Interviewer: The target is the putative trafficking protein particle complex subunit 2-like protein from Plasmodium ovale.

Its sequence is: MSIMSICYLGEDDEILFFHSREENDEIASRFATYSTLNNIKKLMETNNKKGSEKRHDPYLGYVGINLSLFSSYKNYAYVIKIINFKIILTVDDSKNKYTDDILKSIFIKLHRIYADTVCNPFYEEHLGNESFLKKIKKVIETS

The starting nanobody, numbered sequentially along the chain, is: DVQLQASGGGSVQAGGSLRLSCVASQNILSVAIMGWYRQVPGSQRERVALIYKDNTNYAGSVEGRFTISRDNAKNSIYLQMNNLKPEDSAVYYCRADGRKIYWGQGTQVTVSS

A model of the two together, with the target as the first chain:
């Protein structure tokens, strides 16, 4: 399957949750996320200057590649500006299977998982509990 | 369990330079993402510069002006800040991101026009 990692970022651009299919070198993968954040910020600034931004569409689209020694992966972003919430997908798209529509569908599932988690009255202010991880792994498995 | 001690803040005029230092109480620089964040009152904390092994990452607003470095023998990272602007005024925090996330106390940087 082609989703290689999923990263949720919250206020202050802190990583709320990170999961990578490749279990070795998770810290290196998290470090690469910061380069992706730079690209996201540039894209958002460019869209604001044009005044034609799709301010209610959180799907930002393609935001660059990972220059990993093992492979070249594409990054896609989903951004909710008002709360500075972001989801970054890293995808192995070597077979060109991931259209914008497919990626939007995946992001909507991931956003719903987040929303259900933080709006639950038993929420304990942390992502990454066992239940949350299971839901994320299911999205990876079925995508 | 890991203590981070930041120092080197102060006041300078625009165009000036400062060098921040952060000393870790344990040898973690080779296994953690080390870095600097900054925050002005009422705003989100902002990533400034990160270093992991031989790789660095900078926020776009400081790229070309700031340089992060490390000295593993001294368990220290540094932030050389050149061509400072009033917009760089903030409390600067040292951070280590490994098995756990550790924050240092802040050091104030004030840049006057």
């Amino acid at each position: 399957m082609s989703i290689m990692s999923i990263c949720y970022l919250g206020e202050d651009d802190e990583i709320l949750f990170f999961h990578s299919r490749e279990e070795n070198d998770e810290i290196a993968s998290r470090f690469a996320t910061y380069s992706t954040l730079n690209n996201i910020k540039k894209l958002m600034e460019t869209n604001n200057k044009k005044g034609s931004e799709k301010r209610h569409d959180p799907y930002l689209g393609y935001v660059g590649i990972n220059l990993s020694l093992f492979s070249s992966y594409k990054n896609y972003a989903y951004v909710i500006k008002i709360i500075n919430f972001k989801i970054i997908l890293t995808v192995d798209d070597s077979k060109n299977k991931y259209t914008d529509d497919i990626l939007k569908s995946i992001f909507i599932k991931l956003h719903r998982i987040y929303a259900d988690t933080v709006c639950n009255p038993f929420y304990e202010e942390h992502l990454g509990n066992e239940s949350f991880l299971k839901k994320i792994k299911k999205v990876i498995e079925t995508s | 369990d890991v203590q981070l001690q930041a120092s080197g803040g102060g006041s300078v005029q625009a165009g000036g330079s400062l060098r921040l230092s952060c000393v870790a109480s344990q040898n973690i620089l080779s296994v953690a993402i080390m870095g600097w964040y900054r925050q002005v009152p009422g705003s989100q904390r902002e990533r400034v510069a990160l270093i992991y092994k031989d790789n660095t990452n900078y926020a776009g607003s400081v790229e070309g002006r700031f340089t992060i470095s490390r000295d593993n023998a001294k368990n220290s990272i540094y932030l050389q800040m050149n061509n400072l602007k009033p917009e760089d005024s903030a409390v600067y925090y040292c951070r280590a991101d490994g098995r756990k996330i550790y924050w240092g106390q802040g050091t104030q940087v004030t840049v006057s026009s």

Designer: All structures and binding outcomes here are computed predictions, with no experiments behind them.

Interviewer: So if I introduce Y58P in CDR2, does binding go down?

Designer: No, predicted binding holds about steady. Position 58 loses its backbone hydrogen bond to target N38, but binder N57 gains a bond to that residue, perhaps compensating. The starting nanobody remains the parent sequence.

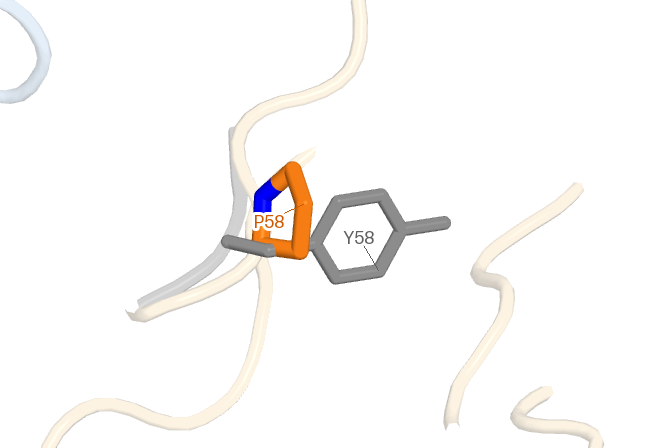
Y58P, with the old side chain gray and the new one orange; target residues, blue in close-ups, are too distant to appear here. These views use one predicted model apiece and draw its polar contacts as dashes; the description keeps to bonds found in a majority of the models.

Interviewer: Is G98L in CDR3 bad news for binding?

Designer: No, good news: predicted binding rises. The leucine only grazes target I27, but binder R99 gains a salt bridge to target E26, and binder Q44 a hydrogen bond to target E11. Replacing flexible glycine may steady the loop. This becomes the parent sequence.

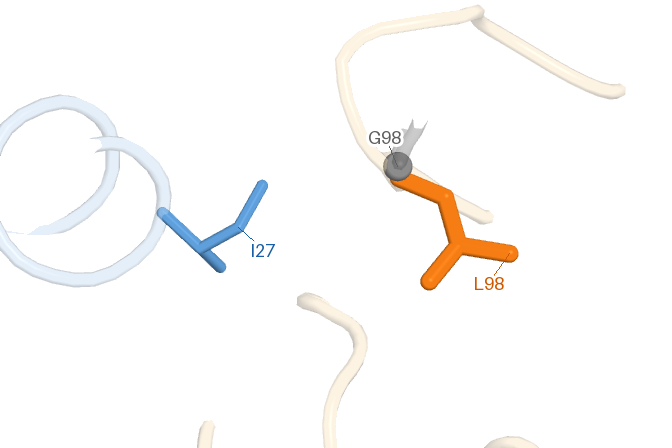
G98L beside target I27.

Interviewer: Do Y52S in CDR2 and D97V, L98F and I101R in CDR3 reduce affinity?

Designer: Yes, modelled affinity falls sharply, and no reliable bound arrangement emerges. In the parent sequence, Y52 lies against target I27, A28 and F31, while D97 forms a salt bridge with target R30. Small serine and uncharged valine probably cannot fill those roles, though no single change can be blamed.

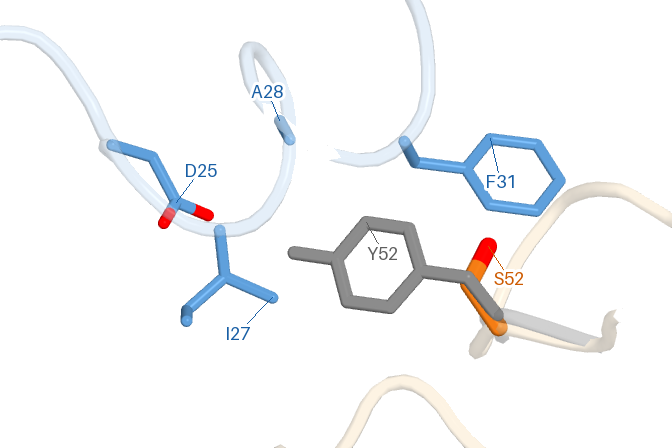
Y52S laid onto the parent's pose, with target D25, I27, A28 and F31.

Interviewer: How do I33A, Y58L, D97W and L98M alter recognition of the target?

Designer: Predicted recognition worsens greatly, leaving the binder's placement uncertain. CDR1's I33 normally nestles against target I27, R30 and F31. Alanine would shrink that contact, and tryptophan removes the charge facing R30, but their effects aren't separable.

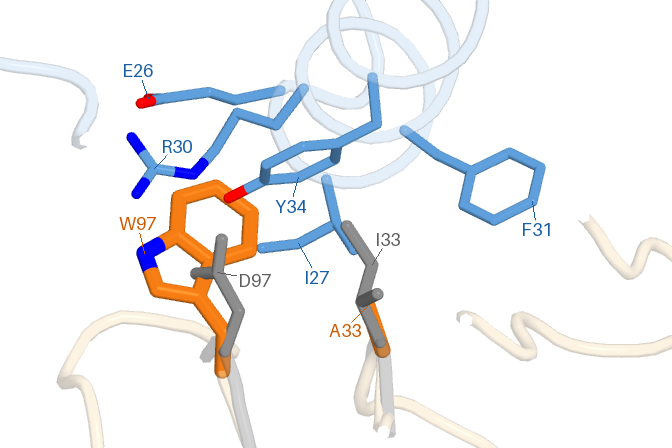
D97W and I33A laid onto the parent's pose, with target I27, R30, F31 and Y34.

Interviewer: If I introduce D97N alone, does binding go down?

Designer: Yes, predicted binding drops steeply, with no dependable complex. Asparagine is about the size of aspartate but neutral, which suggests that the negative charge opposite target R30 matters.

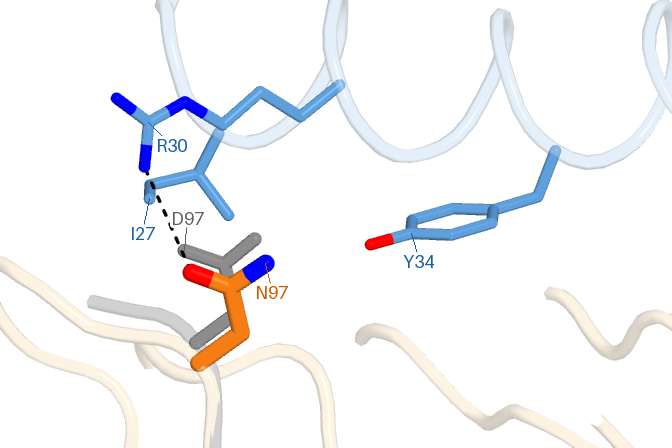
D97N with target I27, R30 and Y34.

Interviewer: Is R95M in CDR3 bad news?

Designer: Yes, predicted binding suffers badly, and the binder has no clear placement. R95 donates a hydrogen bond to target Y34. Methionine is also long but cannot donate one, a plausible reason for the loss.

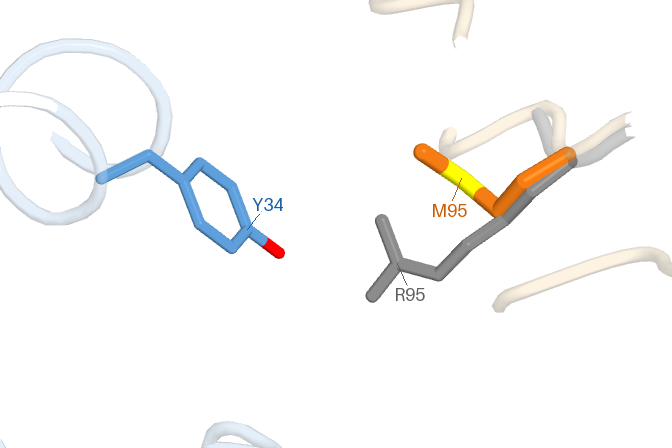
R95M laid onto the parent's pose, with target Y34.

Interviewer: Does L50F in CDR2 reduce affinity?

Designer: Yes, computed affinity decreases greatly. Leucine rests against target Y34, and phenylalanine reaches F31 as well, while binder Q44 loses its hydrogen bond to target E11. These contacts don't readily explain so large a fall.

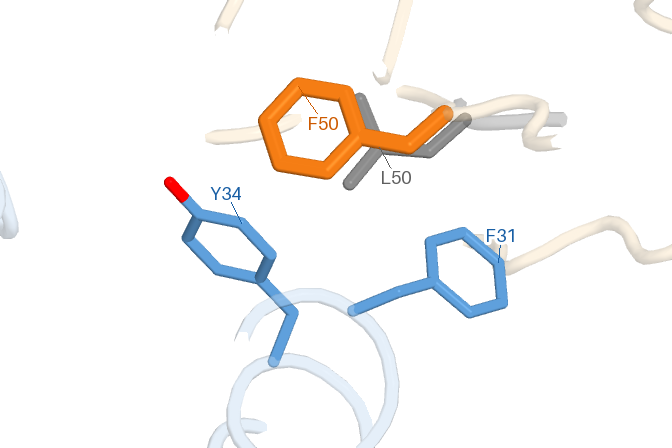
L50F with target F31 and Y34.

Interviewer: How do V31I and I33V in CDR1, with Y52F and N55Y in CDR2, alter recognition?

Designer: Modelled recognition is far worse, with no trustworthy pose. Binder I33, Y52 and N55 all contact target F31 in the parent sequence, so reshaping them together may spoil the fit. Phenylalanine also lacks tyrosine's hydrogen-bonding hydroxyl.

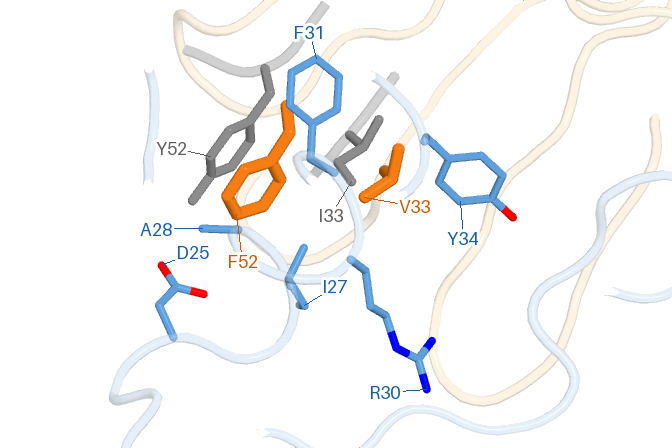
Y52F and I33V with target D25, I27, R30 and F31.

Interviewer: So if I introduce R95T, does binding go down?

Designer: Yes, predicted binding plunges, and the complex is uncertain. Threonine can form hydrogen bonds, but is probably too short to reach target Y34. Like methionine, it also gives up arginine's charge.

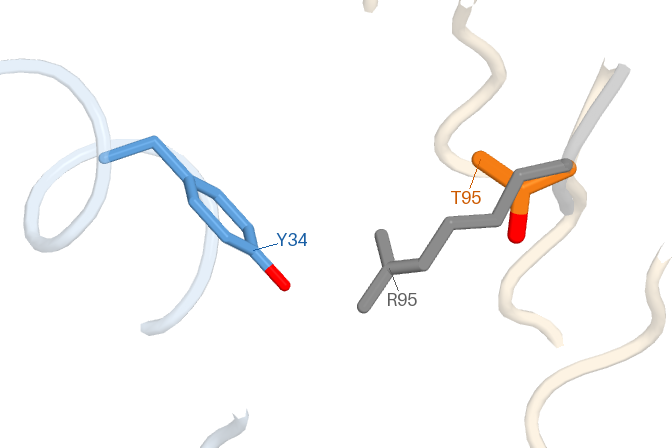
R95T laid onto the parent's pose, with target Y34.

Interviewer: Real talk, is Y52R bad news?

Designer: Yes, predicted binding suffers. Arginine keeps contact with target I27, A28 and F31, and replaces tyrosine's hydrogen bond to target D25 with a salt bridge. A flat ring may simply suit this hydrophobic patch better than a flexible, charged chain.

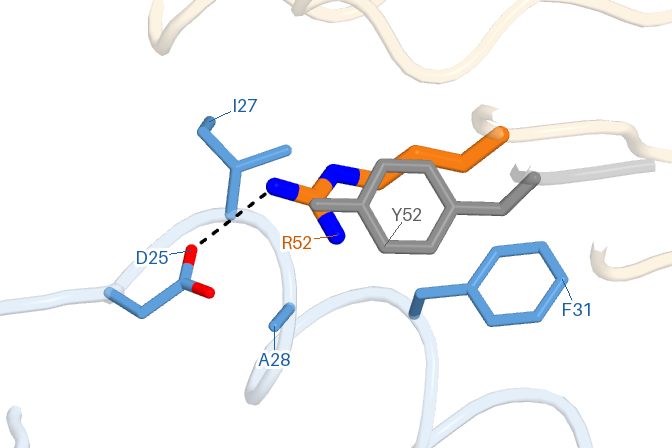
Y52R with target D25, I27, A28 and F31.

Interviewer: Does A59Q in CDR2 reduce affinity?

Designer: No, computed affinity seems steady. Alanine brushes target N38, whereas glutamine brushes target K41. Binder N57 gains hydrogen bonds to target S35 and N38 without evident benefit, and the change isn't kept.

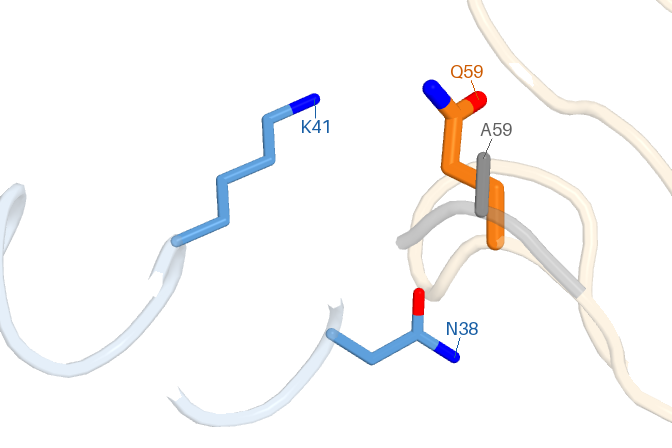
A59Q with target N38 and K41.

Interviewer: How does Y52N alter recognition?

Designer: Predicted recognition worsens severely, with no convincing bound position. Short, polar asparagine probably cannot cover target I27, A28 and F31 as tyrosine does. Arginine's length could explain its smaller penalty.

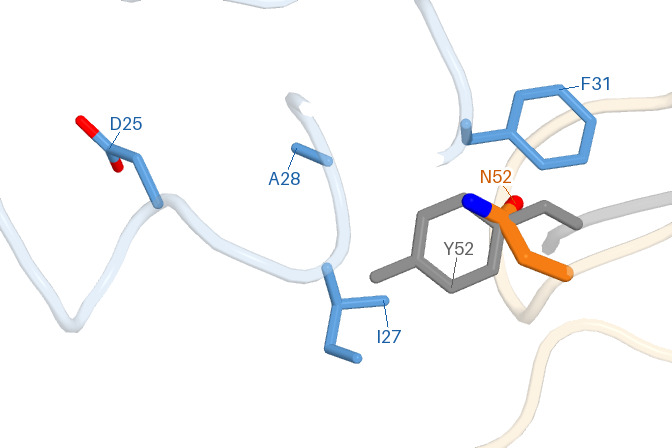
Y52N with target D25, I27, A28 and F31.

Interviewer: If I combine Y52V, N55I, R95A and R99T, does binding go down?

Designer: Yes, it drops heavily in the prediction, and the binder can't be placed reliably. This design removes the ring against target F31, the donor to target Y34 and the charge paired with target E26. Any of the changes could contribute.

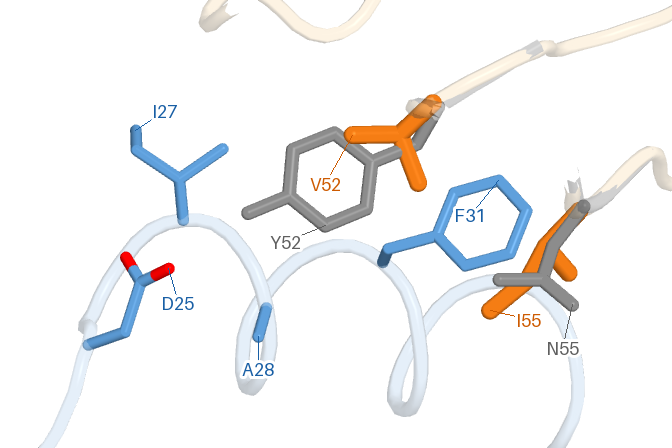
Y52V and N55I laid onto the parent's pose, with target D25, I27, A28 and F31.

Interviewer: Are V31I, Y52F, N55L and N57D together bad news?

Designer: Yes, modelled binding weakens. Binder F52 keeps the hydrophobic contacts but loses the hydrogen bond to target D25, while L55 still meets target F31. Binder D57 trades contact with target Y34 for a hydrogen bond to N38, and binder Q44 lets go of target E11. The cause isn't isolated, and the parent sequence still carries only G98L.

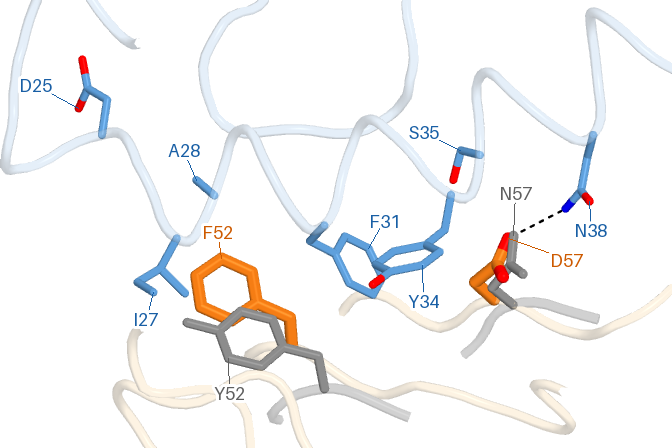
Y52F and N57D with target D25, F31, Y34 and N38.

Interviewer: Do K53R, Y58F and A59P in CDR2, plus D97E, reduce affinity?

Designer: No, predicted affinity increases. Glutamate keeps the salt bridge to target R30 and, perhaps through its extra length, adds packing and a hydrogen bond with target Y34. Binder F58 retains the backbone bond to target N38, P59 only skims it, and R53 has no consistent contact. Binder Q44 loses its bond to target E11, and R99 its contacts with target E26. No change earns sole credit, and all four enter the parent sequence.

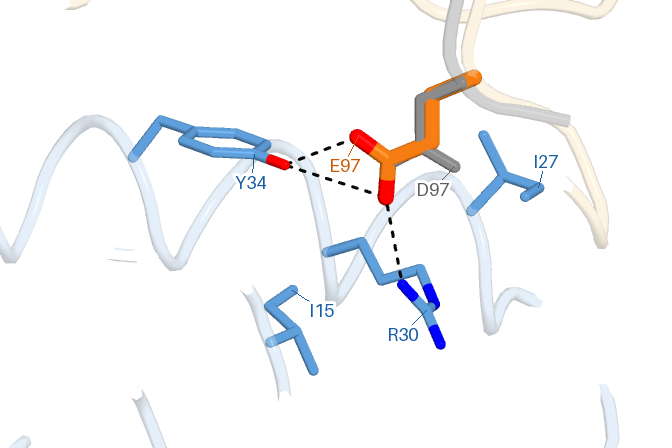
D97E with target I15, I27, R30 and Y34.

Interviewer: How does I101Y in CDR3 alter recognition?

Designer: Predicted recognition improves. Isoleucine has no lasting target contact, whereas tyrosine leans on target E14 and hydrogen-bonds to the backbone of I15. Its reach and polar tip apparently extend the interface onto that strand. Framework R45 takes over from Q44 at target D12, adding a backbone hydrogen bond, though binder E97 loses its packing against target Y34. This becomes the parent sequence.

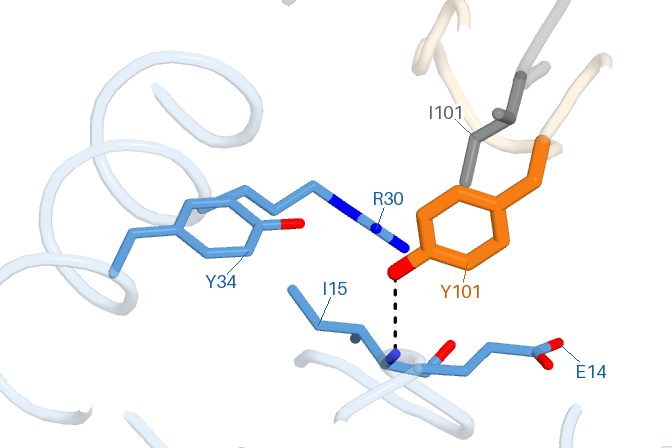
I101Y with target E14, I15, R30 and Y34.

Interviewer: So if I introduce Y52R, T56S, F58E and E97Q, does binding go down?

Designer: Yes, predicted binding falls a long way, with no credible pose. The ring covering target I27, A28 and F31 goes, as does the charge facing target R30. Both losses echo earlier single changes, but their shares here are unknown.

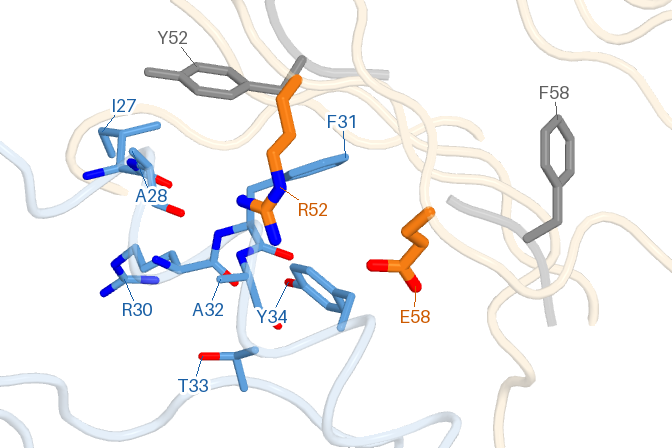
Y52R and F58E laid onto the parent's pose, with target I27, A28, F31 and Y34.

Interviewer: Is I33L bad news for binding?

Designer: Yes, predicted binding suffers greatly. Leucine still meets target I27 and F31, but swaps R30 for Y34, and binder R45 loses its packing and backbone bond with target D12. The two side chains are isomers, so branching shape probably matters here.

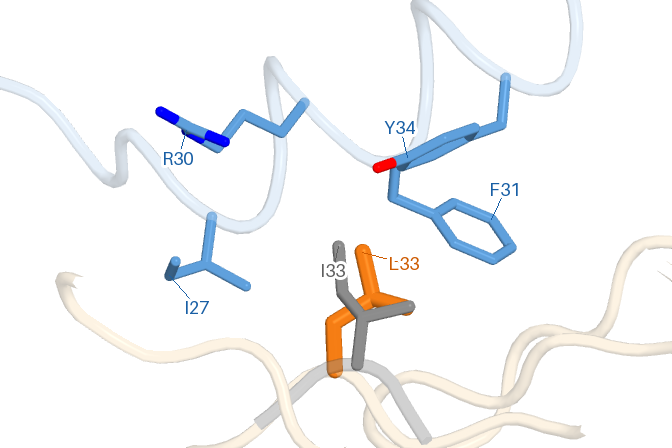
I33L with target I27, R30, F31 and Y34.

Interviewer: Which design comes out best overall?

Designer: The one carrying K53R, Y58F, A59P, D97E, G98L and I101Y. It is predicted to bind far better than the start, with moderate confidence in its interface.

Its sequence is: DVQLQASGGGSVQAGGSLRLSCVASQNILSVAIMGWYRQVPGSQRERVALIYRDNTNFPGSVEGRFTISRDNAKNSIYLQMNNLKPEDSAVYYCRAELRKYYWGQGTQVTVSS

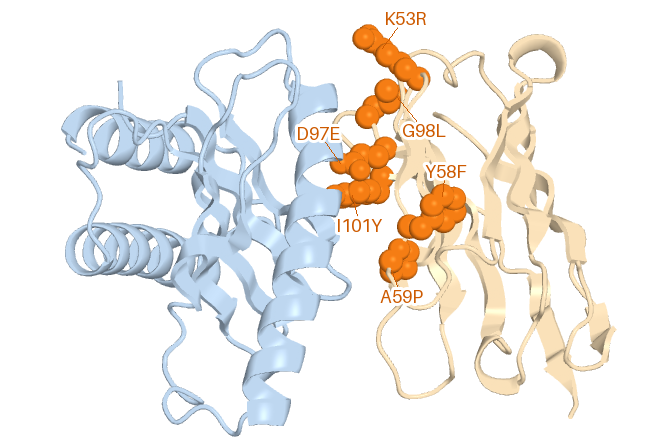
The whole final complex, with the target pale blue, the binder pale orange and side chains that differ from the start as orange spheres.

Interviewer: What does this target want from a binder?

Designer: The predictions favor a close fit over the target's helical I27, A28 and F31, using isoleucine at binder position 33 and tyrosine at 52, with N55 and N57 alongside. They favor an acid at 97 facing target R30, and arginine at 95 and leucine at 50 against target Y34. Tyrosine at 101 adds the target's strand at E14 and I15, and leucine is preferred to glycine at 98. Framework R45 meets target D12, while binder R47 and the backbone at 58 hold target N38.

Binder positions 58 and 59 tolerate some variation. The predictions argue against neutralising 97, replacing R95 or putting a small or charged residue at 52, and even conservative-looking swaps such as I33L and L50F are costly.